# Designing a minibinder for a nucleotidyltransferase domain

The target is a nucleotidyltransferase domain-containing protein from Spirochaetota.

Target sequence: MNFGFTDRQKNLLKHILSKYIGSGAVIVYGSRANGKYTERSDVDLVIRGCNENSERLLLSIKDEIDESDFPFLVDIQYYESIKNPELINHINHVGKIIFECGKAH

Starting binder: NKLFYILLKGAYSPESRRYARHAVKLLIRVVENGTEDKLEKLAIRFKRPMYRKFLIEAMKQDKDIARKVLEIVKGYDEPEYRKVRKVIEEVLAQ

Co-folded model of the target and the binder:
């Protein structure tokens, strides 16, 4: 699943995420996960299984993505903080892991 | 010079200041090294009203950067850049 990214774009996004996320996984959901995207659709991300719940971490990630050559707008939140059951259900059904924090050394 | 881009009008909240900062930085990065990924980012930002507002304001404040960005955008003949090109041309016509 390439989510409408080039290999370079996908690798860049994963590289940035790896700098900030030390545990858990990052899941793409929304239109890019279910194939209903346009080339310029936003990227909807959720972090699951991270012990971090800081808004500052999310803002730091978004700032680094915006400083990079990654072209798409990214929205990112913590899975464990989502209260909307329709959104939880959507993520559970269509979400695809893009980055899994390595326990590999 | 570059500090004057940071003082864009209409950036009242921390979130809007972030949009303004990144809009200005994107224009500068396109001028420095206008790769296809940066131009795609520019086209996407022009579709977003808040980013478009600050992109236009920055180019009005520094028409030299607007001319340089236009020259780079014209070097890429993808249809999605037509609107970006026309907006920059409008800024330069004022």
């Amino acid at each position: 699943m390439n989510f409408g990214f080039t290999d370079r774009q996908k690798n860049l996004l994963k590289h940035i995420l790896s700098k900030y996320i030390g545990s858990g996984a990052v899941i793409v959901y929304g239109s890019r996960a279910n194939g209903k995207y346009t080339e310029r659709s936003d990227v909807d991300l959720v972090i699951r299984g991270c012990n971090e719940n800081s808004e500052r971490l999310l803002l730091s990630i978004k700032d680094e993505i915006d400083e990079s050559d990654f072209p798409f707008l990214v929205d990112i939140q913590y899975y464990e903080s989502i209260k909307n059951p329709e959104l939880i259900n959507h993520i559970n059904h269509v979400g695809k892991i893009i980055f899994e924090c390595g326990k590999a050394h | 010079n570059k500090l004057f881009y940071i003082l864009l009008k209409g950036a009242y909240s921390p979130e809007s200041r972030r949009y303004a900062r990144h809009a200005v930085k994107l224009l500068i990065r396109v001028v420095e090294n206008g790769t296809e990924d940066k131009l795609e980012k520019l086209a996407i930002r022009f579709k977003r009203p808040m980013y478009r507002k600050f992109l236009i304001e920055a180019m009005k404040q520094d028409k030299d950067i607007a001319r340089k960005v236009l020259e780079i955008v014209k070097g890429y003949d993808e249809p999605e850049y037509r609107k970006v090109r026309k907006v920059i041309e409008e800024v330069l016509a004022q």

All structures and binding outcomes here are computed predictions, and none has been measured.

## Helix 2 and the target loop around P71

Round 1 makes the replacements K38R/E40M/R45Y. Binder K38 forms a salt bridge with target D69, and E40 rests on target P71. R45 pairs with target D66, hydrogen-bonds to the P71 backbone and lies against L73.

Predicted affinity is much higher, and this design becomes the incumbent, the best so far and the basis for further rounds. R38 keeps the salt bridge and adds packing against D69, M40 covers target P71 and F72, and Y45 retains only the L73 contact. Exchanging charged side chains for less polar ones plausibly suits this hydrophobic stretch, though no single replacement can take the credit.

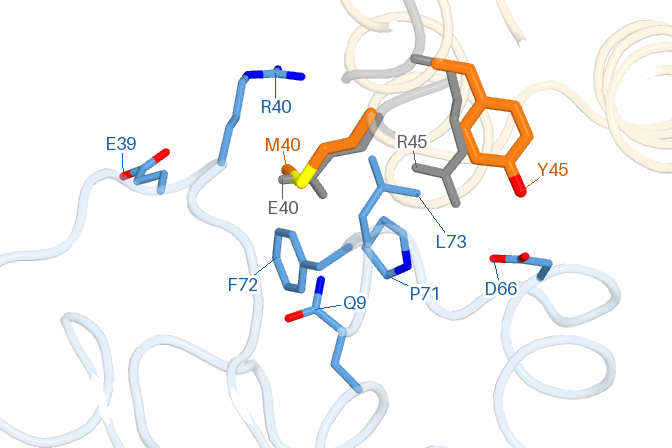
E40M and R45Y near target D66, P71, F72 and L73, with old side chains gray, new ones orange and target residues blue. Here and below, any dashes link polar atoms that lie close in one sampled model; some don't hold up in repeat predictions, and the text doesn't count them.

Round 2 tries R21E/Y45M/Y51W. In the incumbent, R21 pairs with target D63 and E67, Y45 touches L73, and Y51 hydrogen-bonds to D66. The combination is predicted to be harmless, but the incumbent stays. Binder E21 and M45 find no lasting partners, while W51 leans on target D66. Either the lost contacts matter little or the tryptophan offsets them.

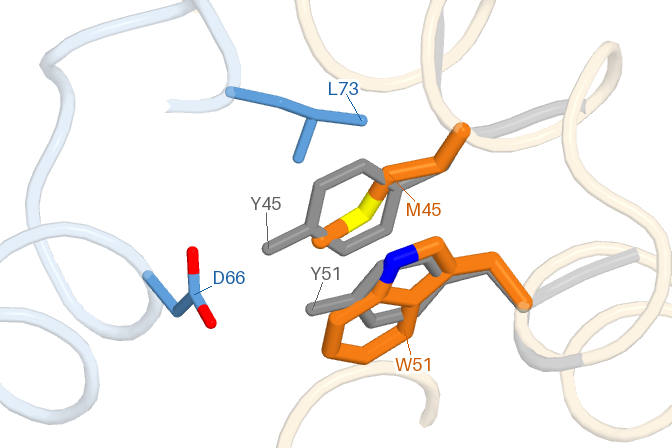
Y51W and Y45M beside target D66 and L73.

Round 3 brings R21Q/D37S/M40S. Besides R21 and its salt bridges, this alters binder D37, which pairs with target R8, hydrogen-bonds to Q9 and touches P71, and M40, which covers P71 and F72. The variant is predicted to bind far worse, with no reliable placement on the target. Since even a charge reversal at 21 is tolerated in round 2, the serines are likelier causes: one removes a charge, the other a hydrophobic surface.

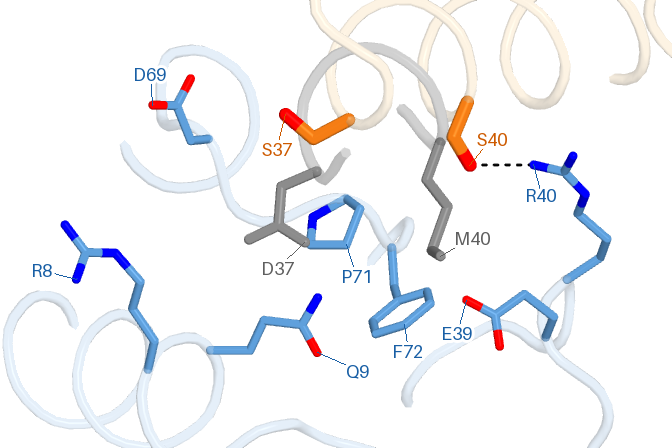
D37S and M40S with target R8, Q9, P71 and F72.

Round 4 tests R21F/Y45H, again changing the binder's partner for D63 and E67 and its tyrosine on L73. Predicted affinity is about the same, so the incumbent stands. F21 lies against target E67, and H45 still reaches L73. Position 21 appears not to need a charge, and a smaller ring seems adequate at 45.

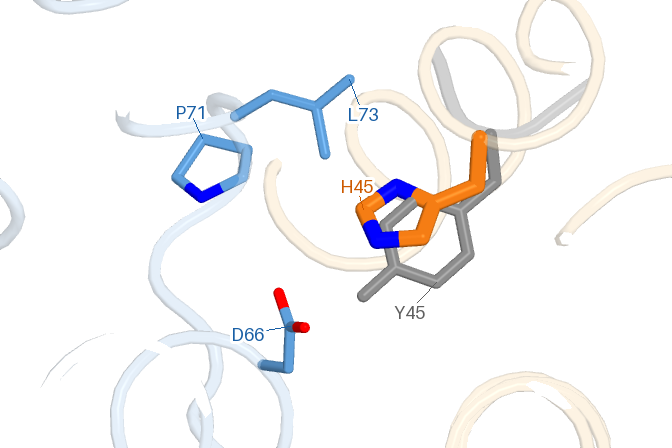
Y45H near target D66, P71 and L73.

Round 5 introduces R29D/I44V/R48Y. Binder R29 pairs with target D69, I44 nestles against target R40, F72 and L73, and R48 pairs with D42 while touching L73. The modelled interaction gets much weaker. D29 puts a negative charge beside target D69, the shorter V44 loses F72, and Y48 keeps L73 but gives up the salt bridge. Repulsion, poorer packing and lost charge pairing could each contribute.

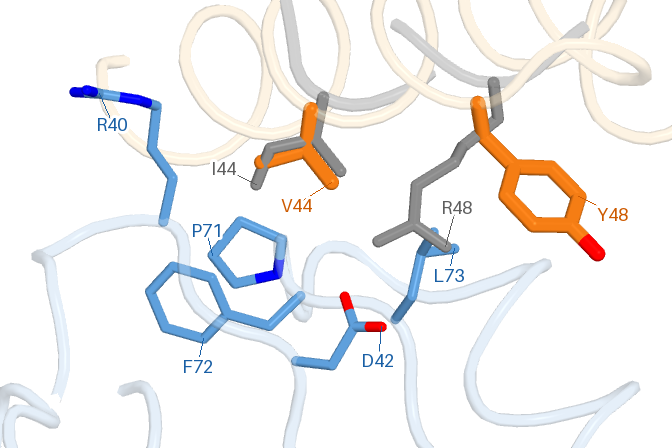
I44V and R48Y among target R40, D42, F72 and L73.

## The contacts around target R8, Q9 and R40

Round 6 makes D37Y/I44Y, replacing the aspartate at target R8 and Q9 and the isoleucine at target R40, F72 and L73. The pair is predicted to be very harmful, and the binder's position becomes uncertain. Tyrosine cannot supply the charge that complements R8, and its ring may be too bulky at either site.

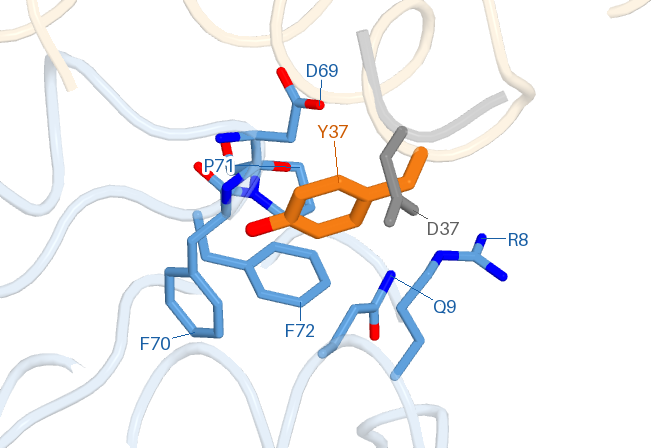
D37Y overlaid on the incumbent's pose, near target R8, Q9 and P71.

Round 7 tries D37K/E80D. Binder D37 forms a salt bridge with target R8, and E80 forms one with target R40. Predicted affinity is far lower, and no dependable complex emerges. A lysine facing R8 would turn attraction into repulsion, although the shorter reach of D80 may also matter.

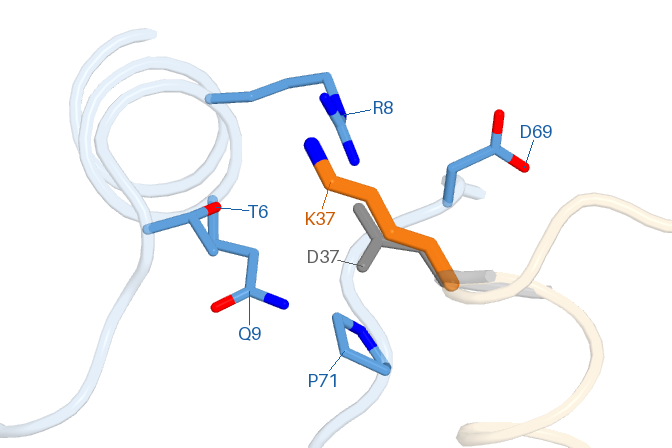
D37K superimposed on the incumbent's pose, with target R8, Q9 and D69.

## The target backbone from I65 to F70

Round 8 combines R21G/K41I/Y81F. Binder R21 pairs with target D63 and E67, and Y81 only grazes target R40. K41 hydrogen-bonds to the backbone of target I65, D66, S68 and F70 and lies against D66 and P71.

This variant is far inferior by the score and has no well-defined pose. Backbone carbonyls at the end of a helix, as here, offer a good site for a lysine's ammonium group, and isoleucine cannot bond to them. That is a likely cause, though glycine could also destabilize the binder's helix 1.

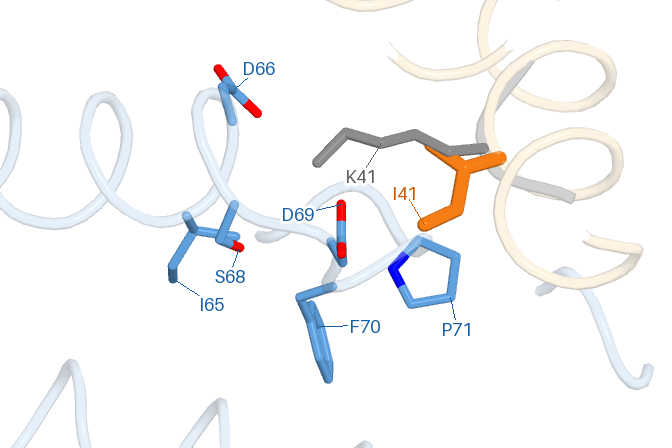
K41I placed on the incumbent's pose, beside target I65, D66, S68 and F70.

Round 9 tests R29Q/K41Q, changing the arginine paired with target D69 and the same backbone-bound lysine. Binding is predicted to be much worse, and the pose is again unreliable. Glutamine can donate hydrogen bonds but is neutral, so positive charge may be needed at one or both positions.

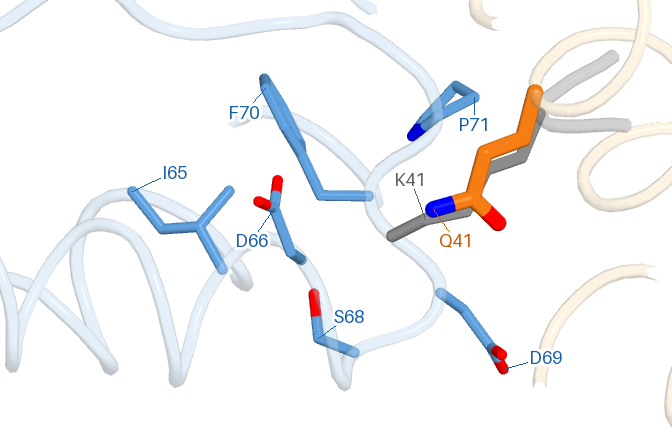
K41Q with target I65, D66, S68 and F70.

## Charge pairs across the interface

Round 10 makes D37Y/R38K/R48N, at the binder residues that pair with target R8, D69 and D42, respectively. The modelled interaction gets far weaker, leaving no trustworthy pose. Lysine at 38 already pairs with D69 in the starting design, so suspicion falls more on the charges removed at 37 and 48.

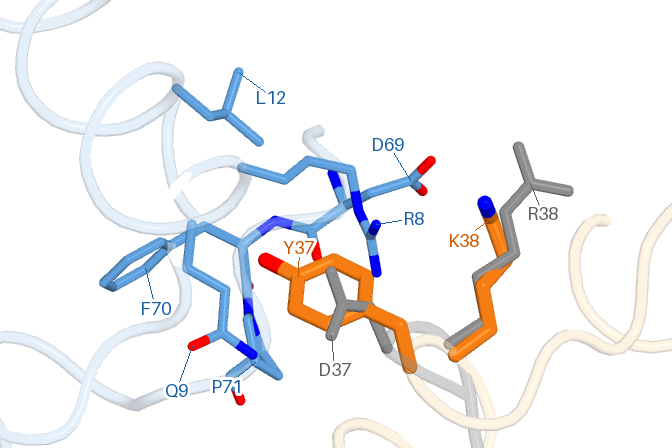
D37Y and R38K laid over the incumbent's pose, near target R8, Q9 and D69.

Round 11 tries R18V/R21E on helix 1, where R18 pairs with target D66 and R21 with D63 and E67. Predicted affinity is lower. V18 merely brushes D63, and E21 has no persistent contact. R21E is tolerated with other replacements in round 2, which points to the loss of R18, or to the combined loss of positive charge opposite this acidic helix.

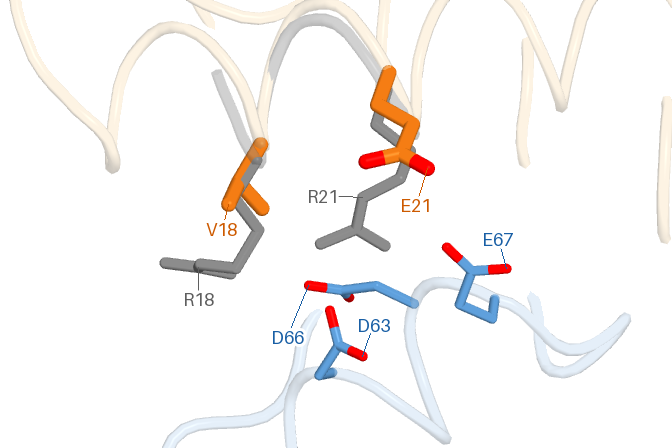
R18V and R21E facing target D63, D66 and E67.

Round 12 brings R21K/K41R/Y81L, altering the partner of target D63 and E67, the lysine on the target backbone, and the tyrosine grazing target R40. The design is predicted to bind much worse. K21 pairs only with E67, L81 has no stable contact, and binder D37 loses its salt bridge to R8. R41 gains a salt bridge to D66 and still bonds to the backbone of I65 and F70, but no longer to that of D66 or S68. Together with rounds 8 and 9, this suggests that the site selects for lysine's shape as well as its charge.

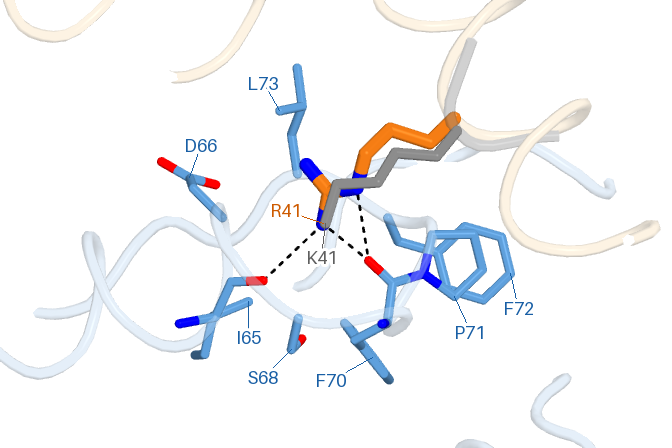
K41R near target I65, D66, S68 and F70.

## Around target D63, D66 and D69

Round 13 tests Y51W/Y76W. Binder Y51 hydrogen-bonds to target D66, while Y76 has no regular contact with the target. The pair is predicted to be helpful, and this design becomes the new incumbent.

W51 packs against target D66, as does Y45 now, and binder R18 gains a hydrogen bond to the target's K62 backbone. W76 makes no lasting contact. Closer packing around D66 may explain the gain, but W51 also appears in round 2 without a net benefit, and an indirect effect of W76 remains possible.

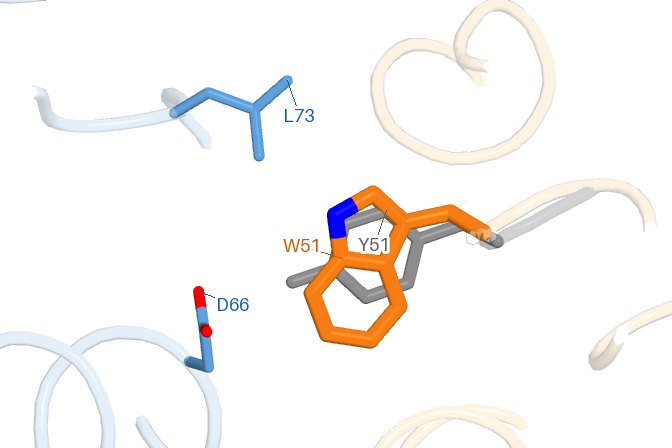
Y51W beside target D66 and L73.

Round 14 introduces R29I/D37I/E80K. In the new incumbent, R29 pairs with target D69, D37 touches Q9 and P71 and hydrogen-bonds to Q9, and E80 pairs with target R40. Predicted affinity is much lower. Both isoleucines barely reach the target, K80 finds no partner, and binder M40 loses contact with F72. Removing several polar contacts together probably loosens the neighboring packing too.

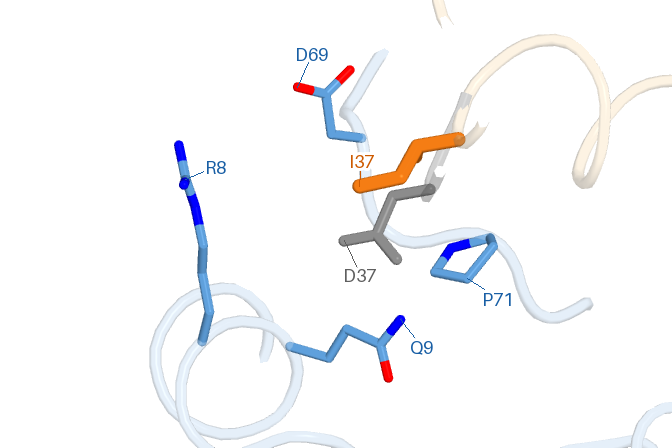
D37I with target R8, Q9, D69 and P71.

Round 15 makes R18F/Y45Q. Binder R18 pairs with target D63 and D66 and bonds to the K62 backbone, while Y45 hydrogen-bonds to D66 and lies against it and L73. The result is far inferior by the score, with no convincing pose. Position 45 has tolerated other side chains, so the lost arginine is the stronger suspect, consistent with round 11.

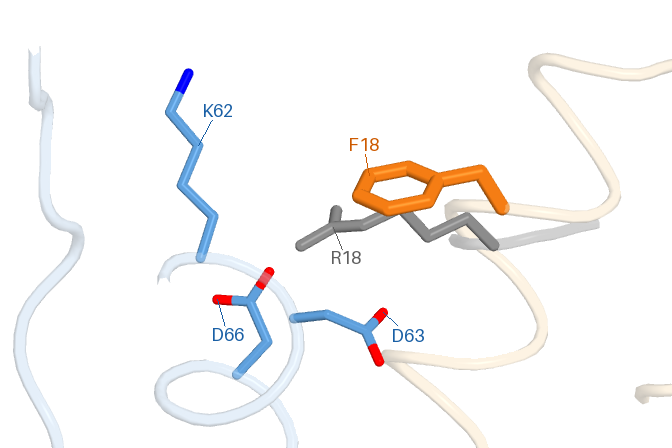
R18F overlaid on the incumbent's pose, near target K62, D63 and D66.

Round 16 tries G10H/H22L/E78D. Binder G10 and E78 have no regular target contacts, whereas H22 hydrogen-bonds to D63 and touches D63, D66 and E67. The modelled interaction is essentially unchanged, and the incumbent remains. L22 keeps the packing on D66 and E67, H10 stays unengaged, and D78 pairs with target R40. That new salt bridge may offset the bonds lost to D63 and the K62 backbone.

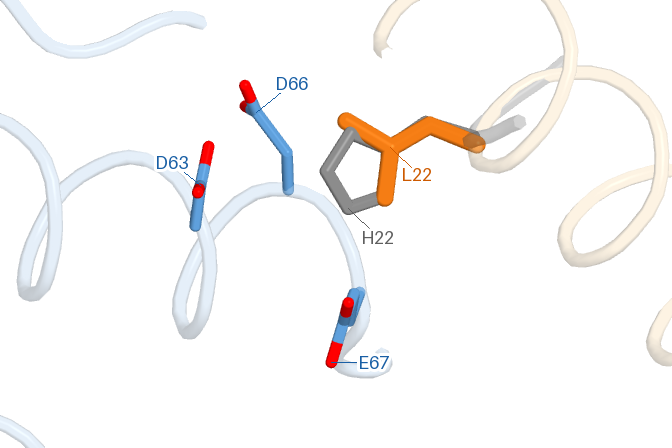
H22L against target D63, D66 and E67.

## The target surface at R40, D42 and L73

Round 17 tests I6E/R48K. Binder I6 has no steady partner on the target, while R48 pairs with D42 and touches L73. The replacements are predicted to be harmless but are not carried forward. E6 is likewise unengaged, and K48 preserves both contacts. Given rounds 5 and 10, a long, positively charged side chain seems to be what suits position 48.

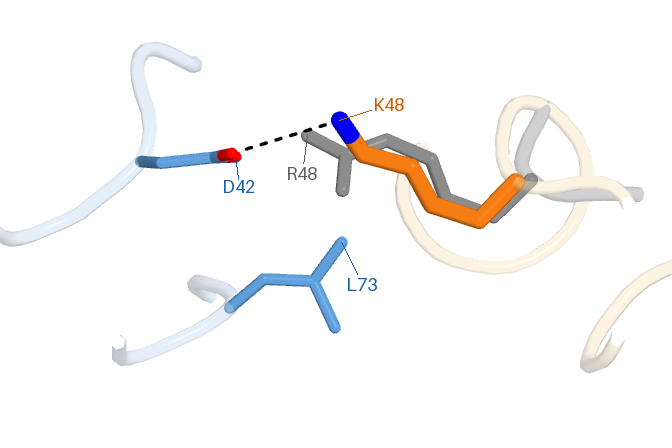
R48K with target D42 and L73.

Round 18 makes M40L/W51Y/E80S. Binder M40 covers target P71 and F72, W51 rests on D66, and E80 pairs with target R40. Predicted affinity is about level, so the incumbent is retained. L40 covers the same patch and reaches target R40, while Y51 hydrogen-bonds to D66 and touches L73. S80 loses the salt bridge, but binder Y81 now hydrogen-bonds to target R40. Leucine appears to stand in for methionine, and neither W51 nor E80 looks indispensable in this combination.

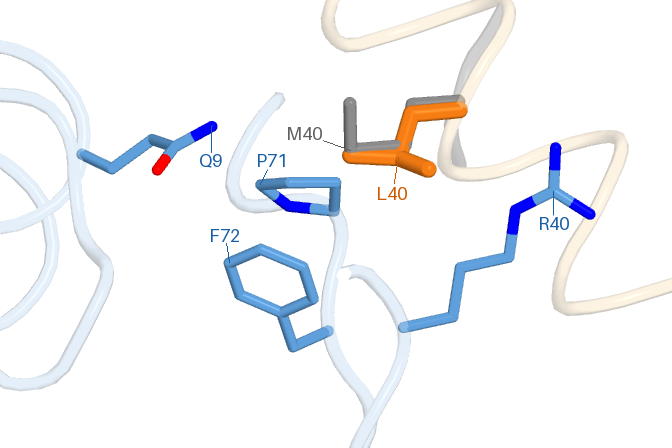
M40L near target R40, P71 and F72.

## The complete interface

The best design comes from round 13 and carries K38R/E40M/R45Y/Y51W/Y76W. It is predicted to bind far better than the starting design, with a confidently modelled interface.

Final binder: NKLFYILLKGAYSPESRRYARHAVKLLIRVVENGTEDRLMKLAIYFKRPMWRKFLIEAMKQDKDIARKVLEIVKGWDEPEYRKVRKVIEEVLAQ

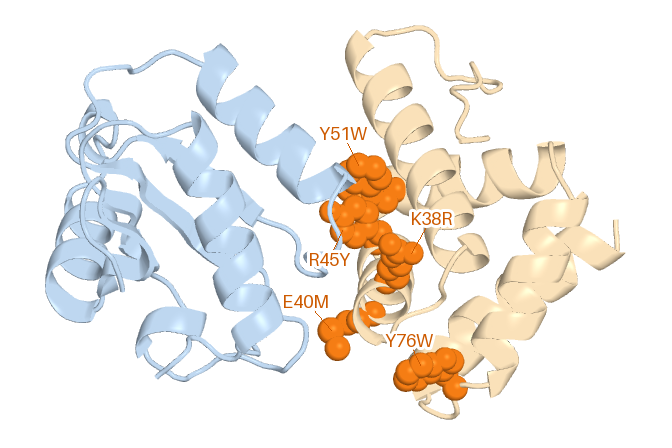
The whole final complex, with the target pale blue, the binder pale orange and side chains that differ from the start as orange spheres.

Because every round changes several residues, preferences at single positions are inferences. The predictions favor a lysine at binder position 41 to engage the target backbone from I65 to F70, and an aspartate at 37 beside target R8 and Q9. Every variant that replaces either is predicted to bind far worse. They also favor hydrophobic cover for target P71, F72 and L73: methionine or leucine at binder 40, and isoleucine at 44.

Around that center, the predictions favor positive charges opposite the target's acids: arginine at binder 18 for D63 and D66, arginines at 29 and 38 for D69, and arginine or lysine at 48 for D42. Aromatic residues at 45 and 51 fit near D66 and L73, while positions 21, 22, 45 and 80 allow some variety. The changes to avoid, on these predictions, are placing like charges face to face, removing the charge at 18, 29, 37 or 48, shrinking 40 to serine, resizing 44, and replacing K41, even with arginine.